# Nanobody substitutions against a DUF5071 domain

The target is a DUF5071 domain-containing protein from Paenibacillaceae.

Target sequence: MDIKELVPKHKSDFDRINDLKKLSLDQIRPILPDLLEWLQDINWPIAIEVEEILIGFQEELVPHLKNIFNVVDGQWKYFLLYGLIKRLPDEVLVELKEDLERMLYYPTRDEIDEELDDILKKLLQRIM

Starting nanobody, numbered sequentially rather than by an antibody scheme: EVQLVESGGGLVQAGGSLRLSCVASGISIKNHATAWYRQPPGNERDWVATIFRGSPNYADSVKGRFTVSRDNAKNTLYLQMNSLEPEDTATYYCWDWNDYIWGQGTLVTVSS

In silico complex, binder last:
Amino acid sequence: MDIKELVPKHKSDFDRINDLKKLSLDQIRPILPDLLEWLQDINWPIAIEVEEILIGFQEELVPHLKNIFNVVDGQWKYFLLYGLIKRLPDEVLVELKEDLERMLYYPTRDEIDEELDDILKKLLQRIM
Amino acid sequence: EVQLVESGGGLVQAGGSLRLSCVASGISIKNHATAWYRQPPGNERDWVATIFRGSPNYADSVKGRFTVSRDNAKNTLYLQMNSLEPEDTATYYCWDWNDYIWGQGTLVTVSS
Repeated sequence: MDIKELVPKHKSDFDRINDLKKLSLDQIRPILPDLLEWLQDINWPIAIEVEEILIGFQEELVPHLKNIFNVVDGQWKYFLLYGLIKRLPDEVLVELKEDLERMLYYPTRDEIDEELDDILKKLLQRIM
Repeated sequence: EVQLVESGGGLVQAGGSLRLSCVASGISIKNHATAWYRQPPGNERDWVATIFRGSPNYADSVKGRFTVSRDNAKNTLYLQMNSLEPEDTATYYCWDWNDYIWGQGTLVTVSS
């Protein structure tokens, strides 16, 4: 089975979501970056379900999240911070501390436009 | 003490219009992703529309008939529903994604 065929094909592709839910995290791991792209807009019908699948990866998300923090897409960062990242346990969240501090104190233009300081302060408070 | 309260539901004939309101108290929804969902009788809750910073998105089944909007000064989310069909019959819920808060729901019944 080619796992890439299970990447959702459109905003309402619940059939692929149901297929993914039957698989282990090891089987899904190769398409982790593709799944993260479906969190760019929580308006997408499948976005919440994709988030539920991704939360199971825990610390394995960290390198991918760090990569996304370097992309010029403040809206993607906004939805990740309020959704997936907020739901990470504190011991995983602490691995993002420097990234959260950078966004709070030295934000890029795309991050300023999204007004991320409230969520960043809340997340940093958890890991003080 | 944080609440979302929907209003504006009721009985309407097919082809008619209704405007739903969702007033937020105890939080500001200005920069939040806020949404309408609906639960038809005996069915699961379905996404209807979301608005984030003036950018709306709609389920295919309501596109062109429903309009979501927000008045930040009134801390209120709206759903304008036109050309209503019997299949639009449902309890409509307001949702704040950022804080994961649901309203109590308002019933819309569309008769044929």

All structures and binding effects here come from computation, not measurement.

## 1. N98L

In the binder's CDR3, N98 hydrogen-bonds to target Y78, packs against Y82 and reaches K86 through a backbone hydrogen bond. Put simply, N98L is predicted to make the binder stick far less tightly. The mutant has no reliable pose, but leucine's side chain cannot hydrogen-bond, which may explain the loss. The starting design remains the current lead.

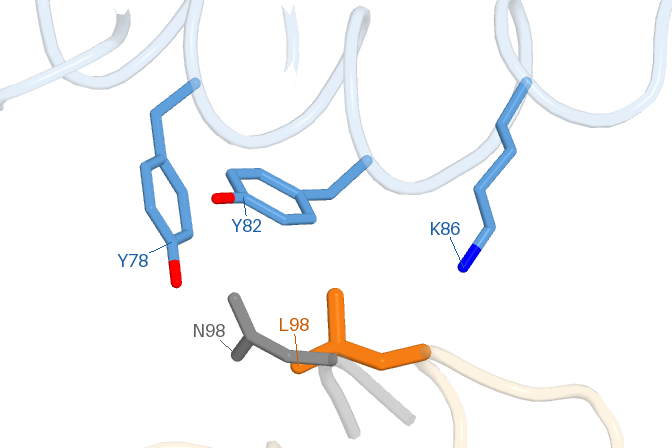
N98L near target Y78, Y82 and K86, with the old side chain gray, the new one orange and target residues blue. Throughout, dashed lines are the polar contacts of just the one model drawn; the text counts only contacts that most of the models share.

## 2. F52L

F52, in CDR2, rests against target Q75, Y78 and F79. Introducing F52L lowers predicted affinity, so phenylalanine stays. No dependable pose emerges; a flat ring probably suits this aromatic patch better than a smaller, branched side chain.

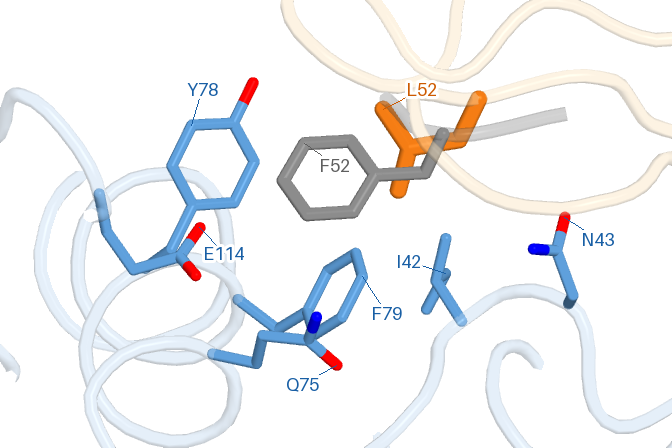
F52L with target Q75, Y78 and F79.

## 3. N31K/T50A/F52V/R53V

N31, in CDR1, makes a backbone hydrogen bond to target Y78. In CDR2, T50 touches target N43, F52 covers the aromatic patch and R53 forms a salt bridge with target E114. With these substitutions in place, the binder underperforms the current lead in the prediction and is dropped. Its pose is uncertain. Losing the ring or the charge could hurt, but the effects cannot be separated.

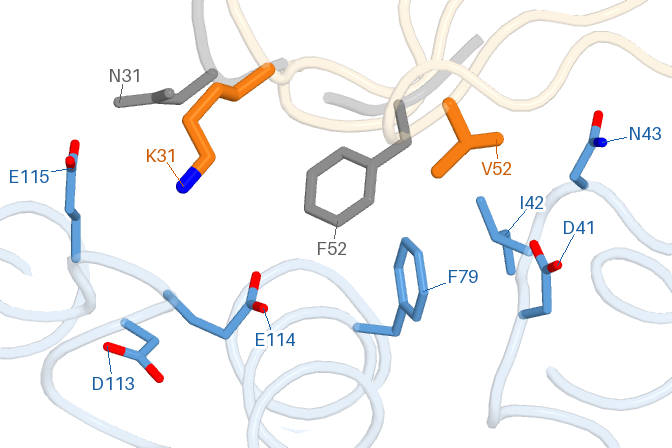
F52V and N31K with target I42, F79 and E114.

## 4. W97R

W97, in CDR3, packs against target I42, F79, Y82 and G83. With W97R, the binder likely ranks alongside the current lead, which is retained. Arginine still touches I42, forms a salt bridge with target E51 and hydrogen-bonds to the F79 backbone, while binder Y100 settles against G83. These gains seem to offset the lost aromatic packing.

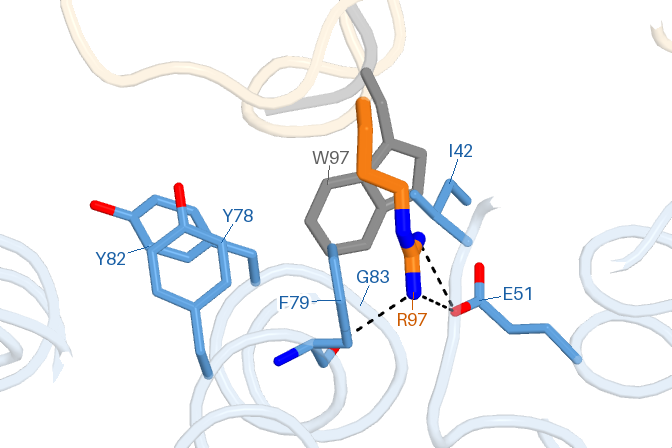
W97R with target I42, E51, F79, Y82 and G83.

## 5. F52M/R53K/S55T/Y100G

Binder F52 lies on target Q75, Y78 and F79, R53 pairs with E114, and S55 grazes N43. In CDR3, Y100 hydrogen-bonds to target E51. The predicted annotation for this set is affinity-reducing, and it is discarded. The mutant cannot be placed reliably. Removing both aromatic side chains may contribute, though neither change is isolated.

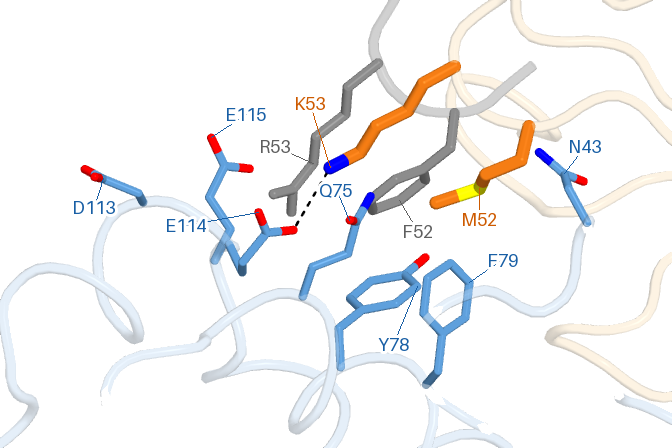
F52M and R53K with target Y78, F79 and E114.

## 6. F52W

This mutant swaps the binder ring that contacts target Q75, Y78 and F79. Put simply, F52W is expected to leave the binder sticking about as before, and the current lead stands. Tryptophan keeps Q75 and F79 but gives up Y78. A larger aromatic apparently works here without adding anything.

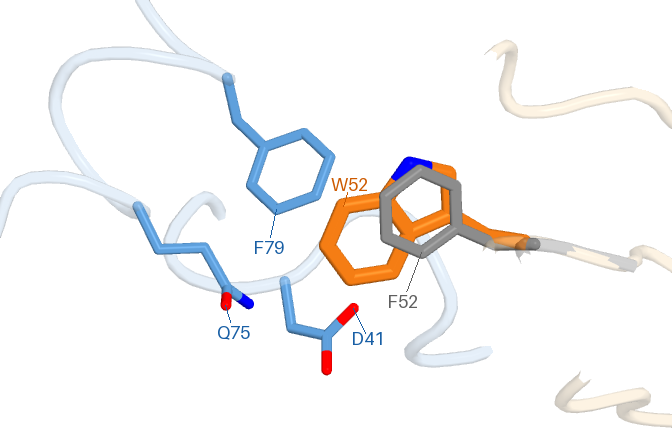
F52W near target Q75 and F79, with the old binder superimposed on the new pose.

## 7. T50V/F52H/N57D/N98T

Binder T50 contacts target N43, F52 sits on the aromatic patch, N57 brushes N43 and W44, and N98 engages Y78, Y82 and K86. Introducing these substitutions sharply lowers computed affinity, so none is kept. There is no trustworthy pose. Replacing N98 is a plausible cause, given N98L, but the others may share the blame.

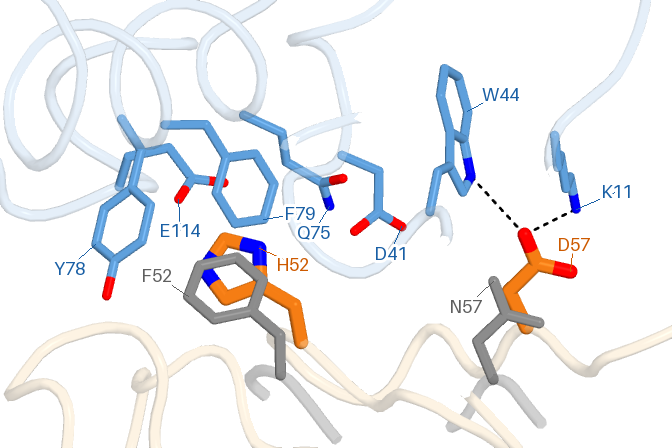
F52H and N57D with target W44, Y78 and F79.

## 8. Y100R

Binder Y100 offers a neutral hydrogen bond to the acidic target residue E51. With Y100R in place, the binder is predicted to outperform the current lead and replaces it. Arginine forms a salt bridge with E51. That attraction probably outweighs any repulsion from target R87, which lies close by.

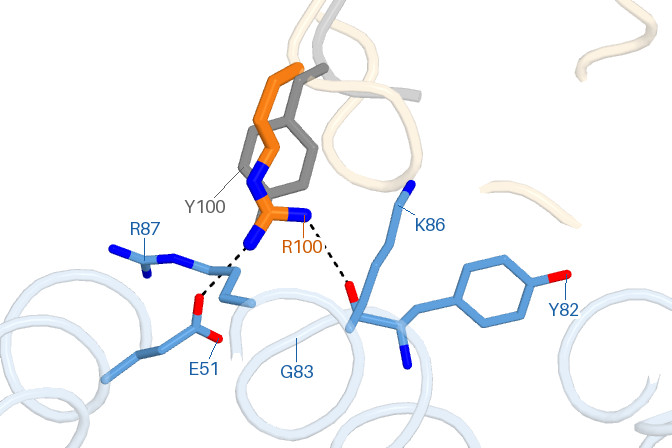
Y100R with target E51, K86 and R87.

## 9. W97F

In the current lead, W97 packs against target I42, I48, F79, Y82 and G83. With W97F, the binder likely ranks level with that lead, and tryptophan stays. Phenylalanine loses only I48, suggesting that the smaller ring covers enough of this largely hydrophobic surface.

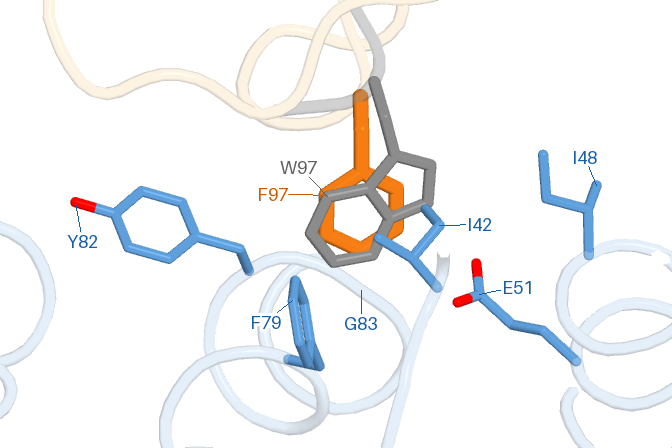
W97F with target I42, I48, F79 and Y82.

## 10. H32F

H32, in CDR1, makes only glancing contact with target Y78. The computed annotation for H32F is strongly affinity-reducing, so histidine is retained. No reliable pose is found, and so light a contact does not explain the drop. Histidine might instead help shape the binder's loop.

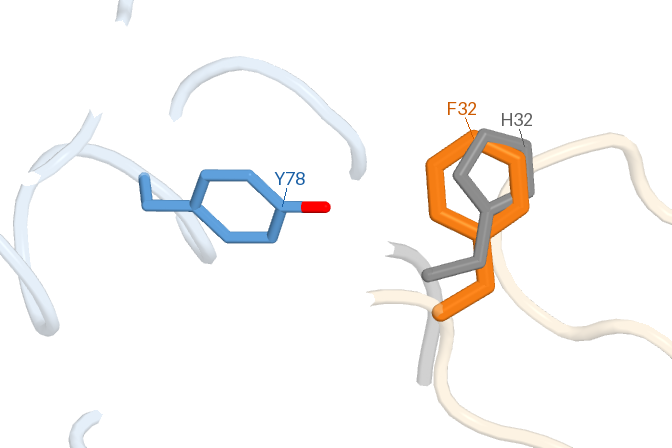
H32F beside target Y78.

## 11. N98G

Binder N98 links to target Y78, Y82 and K86. Put simply, N98G makes the modelled binder stick far less tightly, and it is set aside. Its pose is unresolved. Since both leucine and glycine cost so much, asparagine's particular shape and polar amide probably matter.

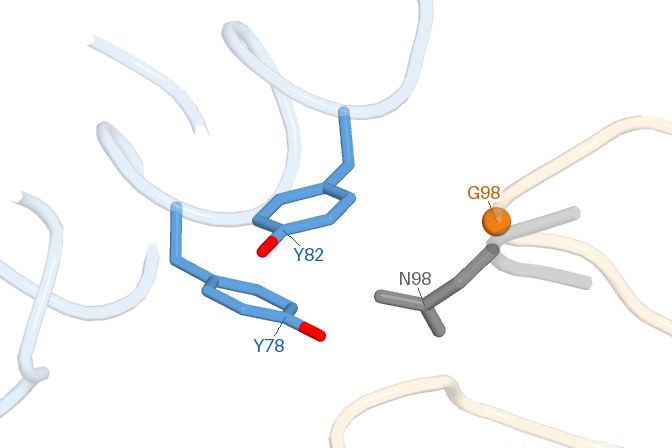
N98G with target Y78 and Y82.

## 12. F52H

F52 of the current lead lies against target Y78 and F79. Introducing F52H lowers expected affinity, and the lead is unchanged. Histidine touches the same residues, so the contacts alone offer no explanation. Taken with the leucine and tryptophan mutants, the result suggests a preference for a large, hydrophobic ring.

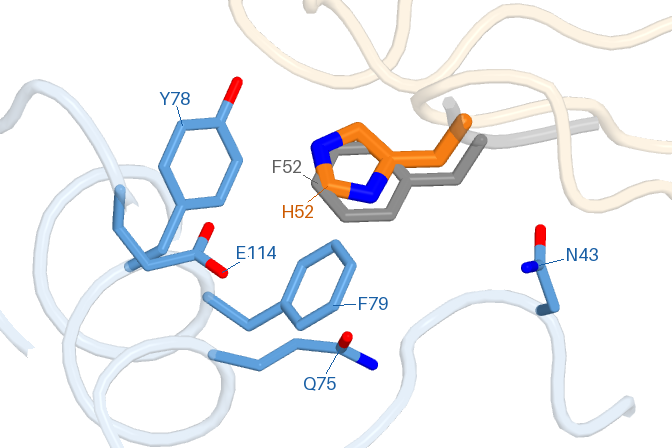
F52H with target Q75, Y78 and F79.

## 13. T50I

Binder T50 packs against target N43. With T50I in place, the binder outperforms the current lead in the prediction, and the substitution joins Y100R. Isoleucine keeps N43 and also reaches target I42, while binder W97 gains a hydrogen bond to target E51. The larger, nonpolar side chain probably fits better against this target loop.

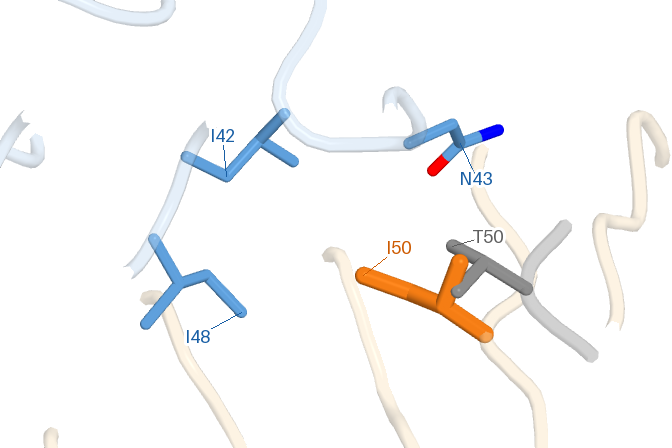
T50I with target I42, N43 and I48.

## 14. A33L/T34N/P56T/D99E

A33, in CDR1, just grazes target I42, while binder T34 and P56 have no consistent target contact. D99, in CDR3, forms a salt bridge with target K86. With these substitutions, the binder likely ranks above the current lead, and all are carried forward.

E99 preserves the salt bridge, and N34 and T56 remain without steady contacts. L33 packs against target W44, as binder W47 and I50 now do, and framework Y37 hydrogen-bonds to it. Meanwhile, binder I50, S55 and N57 lose their contacts with target N43. Enclosing the large W44 ring may be worth that trade, although no single substitution can take the credit.

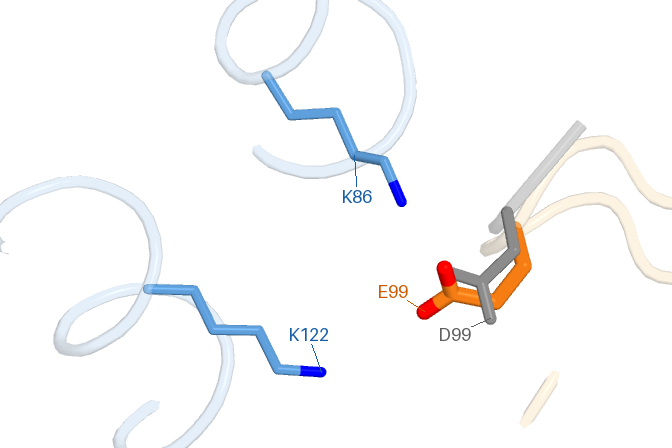
D99E with target K86 and K122.

## 15. W95F/W97N/E99M/R100N

All these positions lie in CDR3. W95 packs against target W44 and I48. W97 contacts target W44, F79, Y82 and G83 and hydrogen-bonds to E51. E99 pairs with target K86, while R100 pairs with E51 and hydrogen-bonds to the backbone of Y82 and G83. The predicted annotation is strongly affinity-reducing, and the current lead is kept. The mutant has no dependable pose; shrinking the tryptophans while removing the charges probably strips away too much at once.

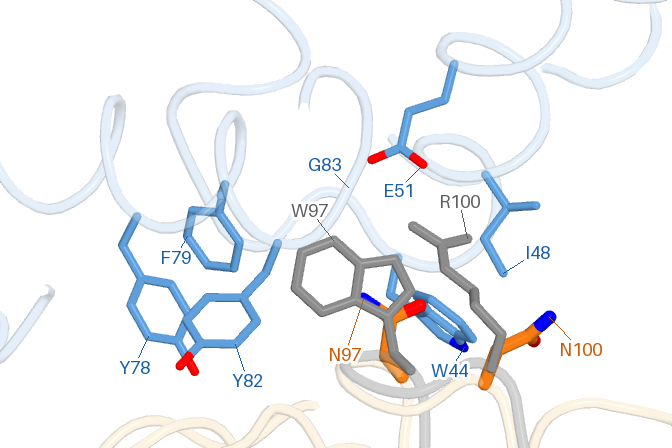
W97N and R100N with target W44, E51, F79 and Y82.

## 16. N31A/L33I/N98V/R100E

Binder N31 makes a backbone hydrogen bond to target Y78, L33 rests on W44, N98 engages Y78, Y82 and K86, and R100 pairs with E51. Put simply, this combination is predicted to make the binder stick much less tightly, so it is not adopted.

A31 preserves the backbone bond, but I33 shifts to target Y78 and F79. V98 keeps Y82 and K86 while losing the hydrogen bond to Y78. E100 leaves E51 and pairs with K86, which binder E99 no longer does, and binder W95 loses target I48. The charge reversal and the missing amide are both plausible causes.

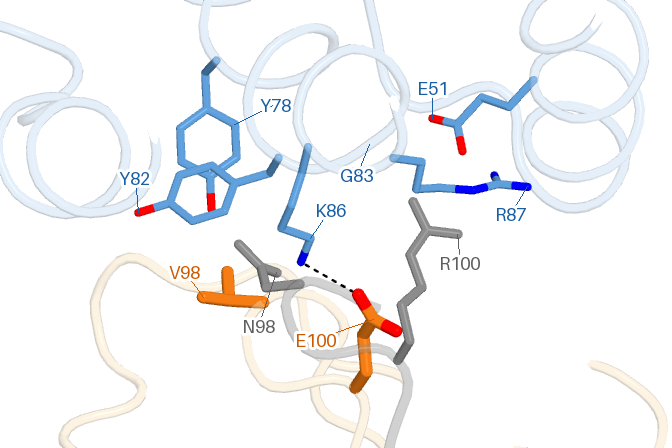
N98V and R100E with target E51, Y78, Y82 and K86.

## 17. N31H/I50G/E99Y/R100Y

Binder N31 has its backbone bond to target Y78, I50 packs against W44, and E99 and R100 pair with K86 and E51, respectively. Introducing these substitutions greatly lowers predicted affinity, leaving the current lead in place.

H31 keeps the backbone bond, G50 only skims target N43, and binder L33 gains target I42. Y99 hydrogen-bonds to target K122, and Y100 packs against and hydrogen-bonds to R87. Binder Y37, W95 and W97 all lose W44. The new contacts apparently cannot replace the salt bridges and the enclosure of W44.

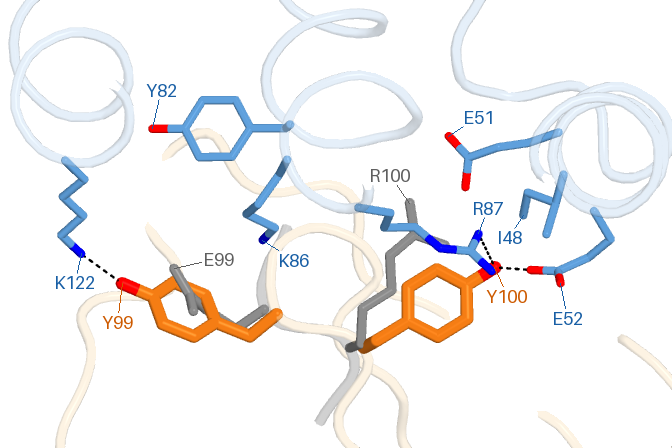
R100Y and E99Y with target E51, K86, R87 and K122.

## What the predictions favor

The best design carries A33L/T34N/T50I/P56T/D99E/Y100R. It is predicted to bind far better than the starting nanobody, with a confidently modelled interface.

Final sequence: EVQLVESGGGLVQAGGSLRLSCVASGISIKNHLNAWYRQPPGNERDWVAIIFRGSTNYADSVKGRFTVSRDNAKNTLYLQMNSLEPEDTATYYCWDWNERIWGQGTLVTVSS

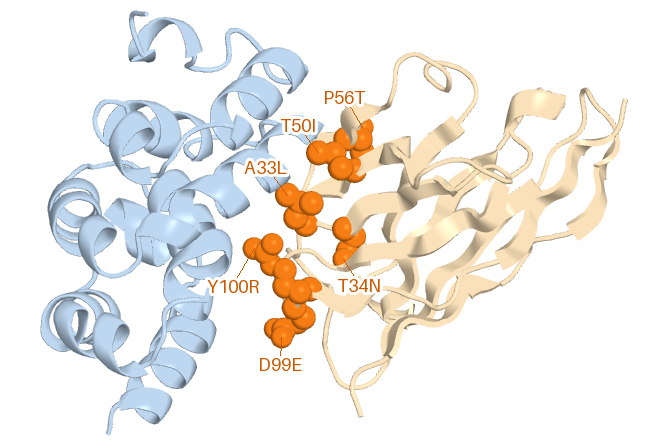
The final complex, with the target pale blue, the binder pale orange and the side chains that differ from the start as orange spheres.

The predictions favor hydrophobic side chains around the target's W44 loop, supplied by binder L33, W47, I50 and W95, with a hydrogen bond from Y37. Against target Y78 and F79, binder position 52 does best with phenylalanine or tryptophan. Position 97 is more flexible, accepting either of those rings or an arginine that reaches target E51.

The polar contacts favor complementary charge: arginine at binder position 100 for target E51 and, though not tested by single substitutions, an acid at 99 for K86 and arginine at 53 for E114. Binder N98, which hydrogen-bonds to target Y78, and H32, whose role is unclear, are best preserved. The predictions argue against leucine or histidine at 52, and against combinations that remove the salt bridges or loosen the packing around target W44.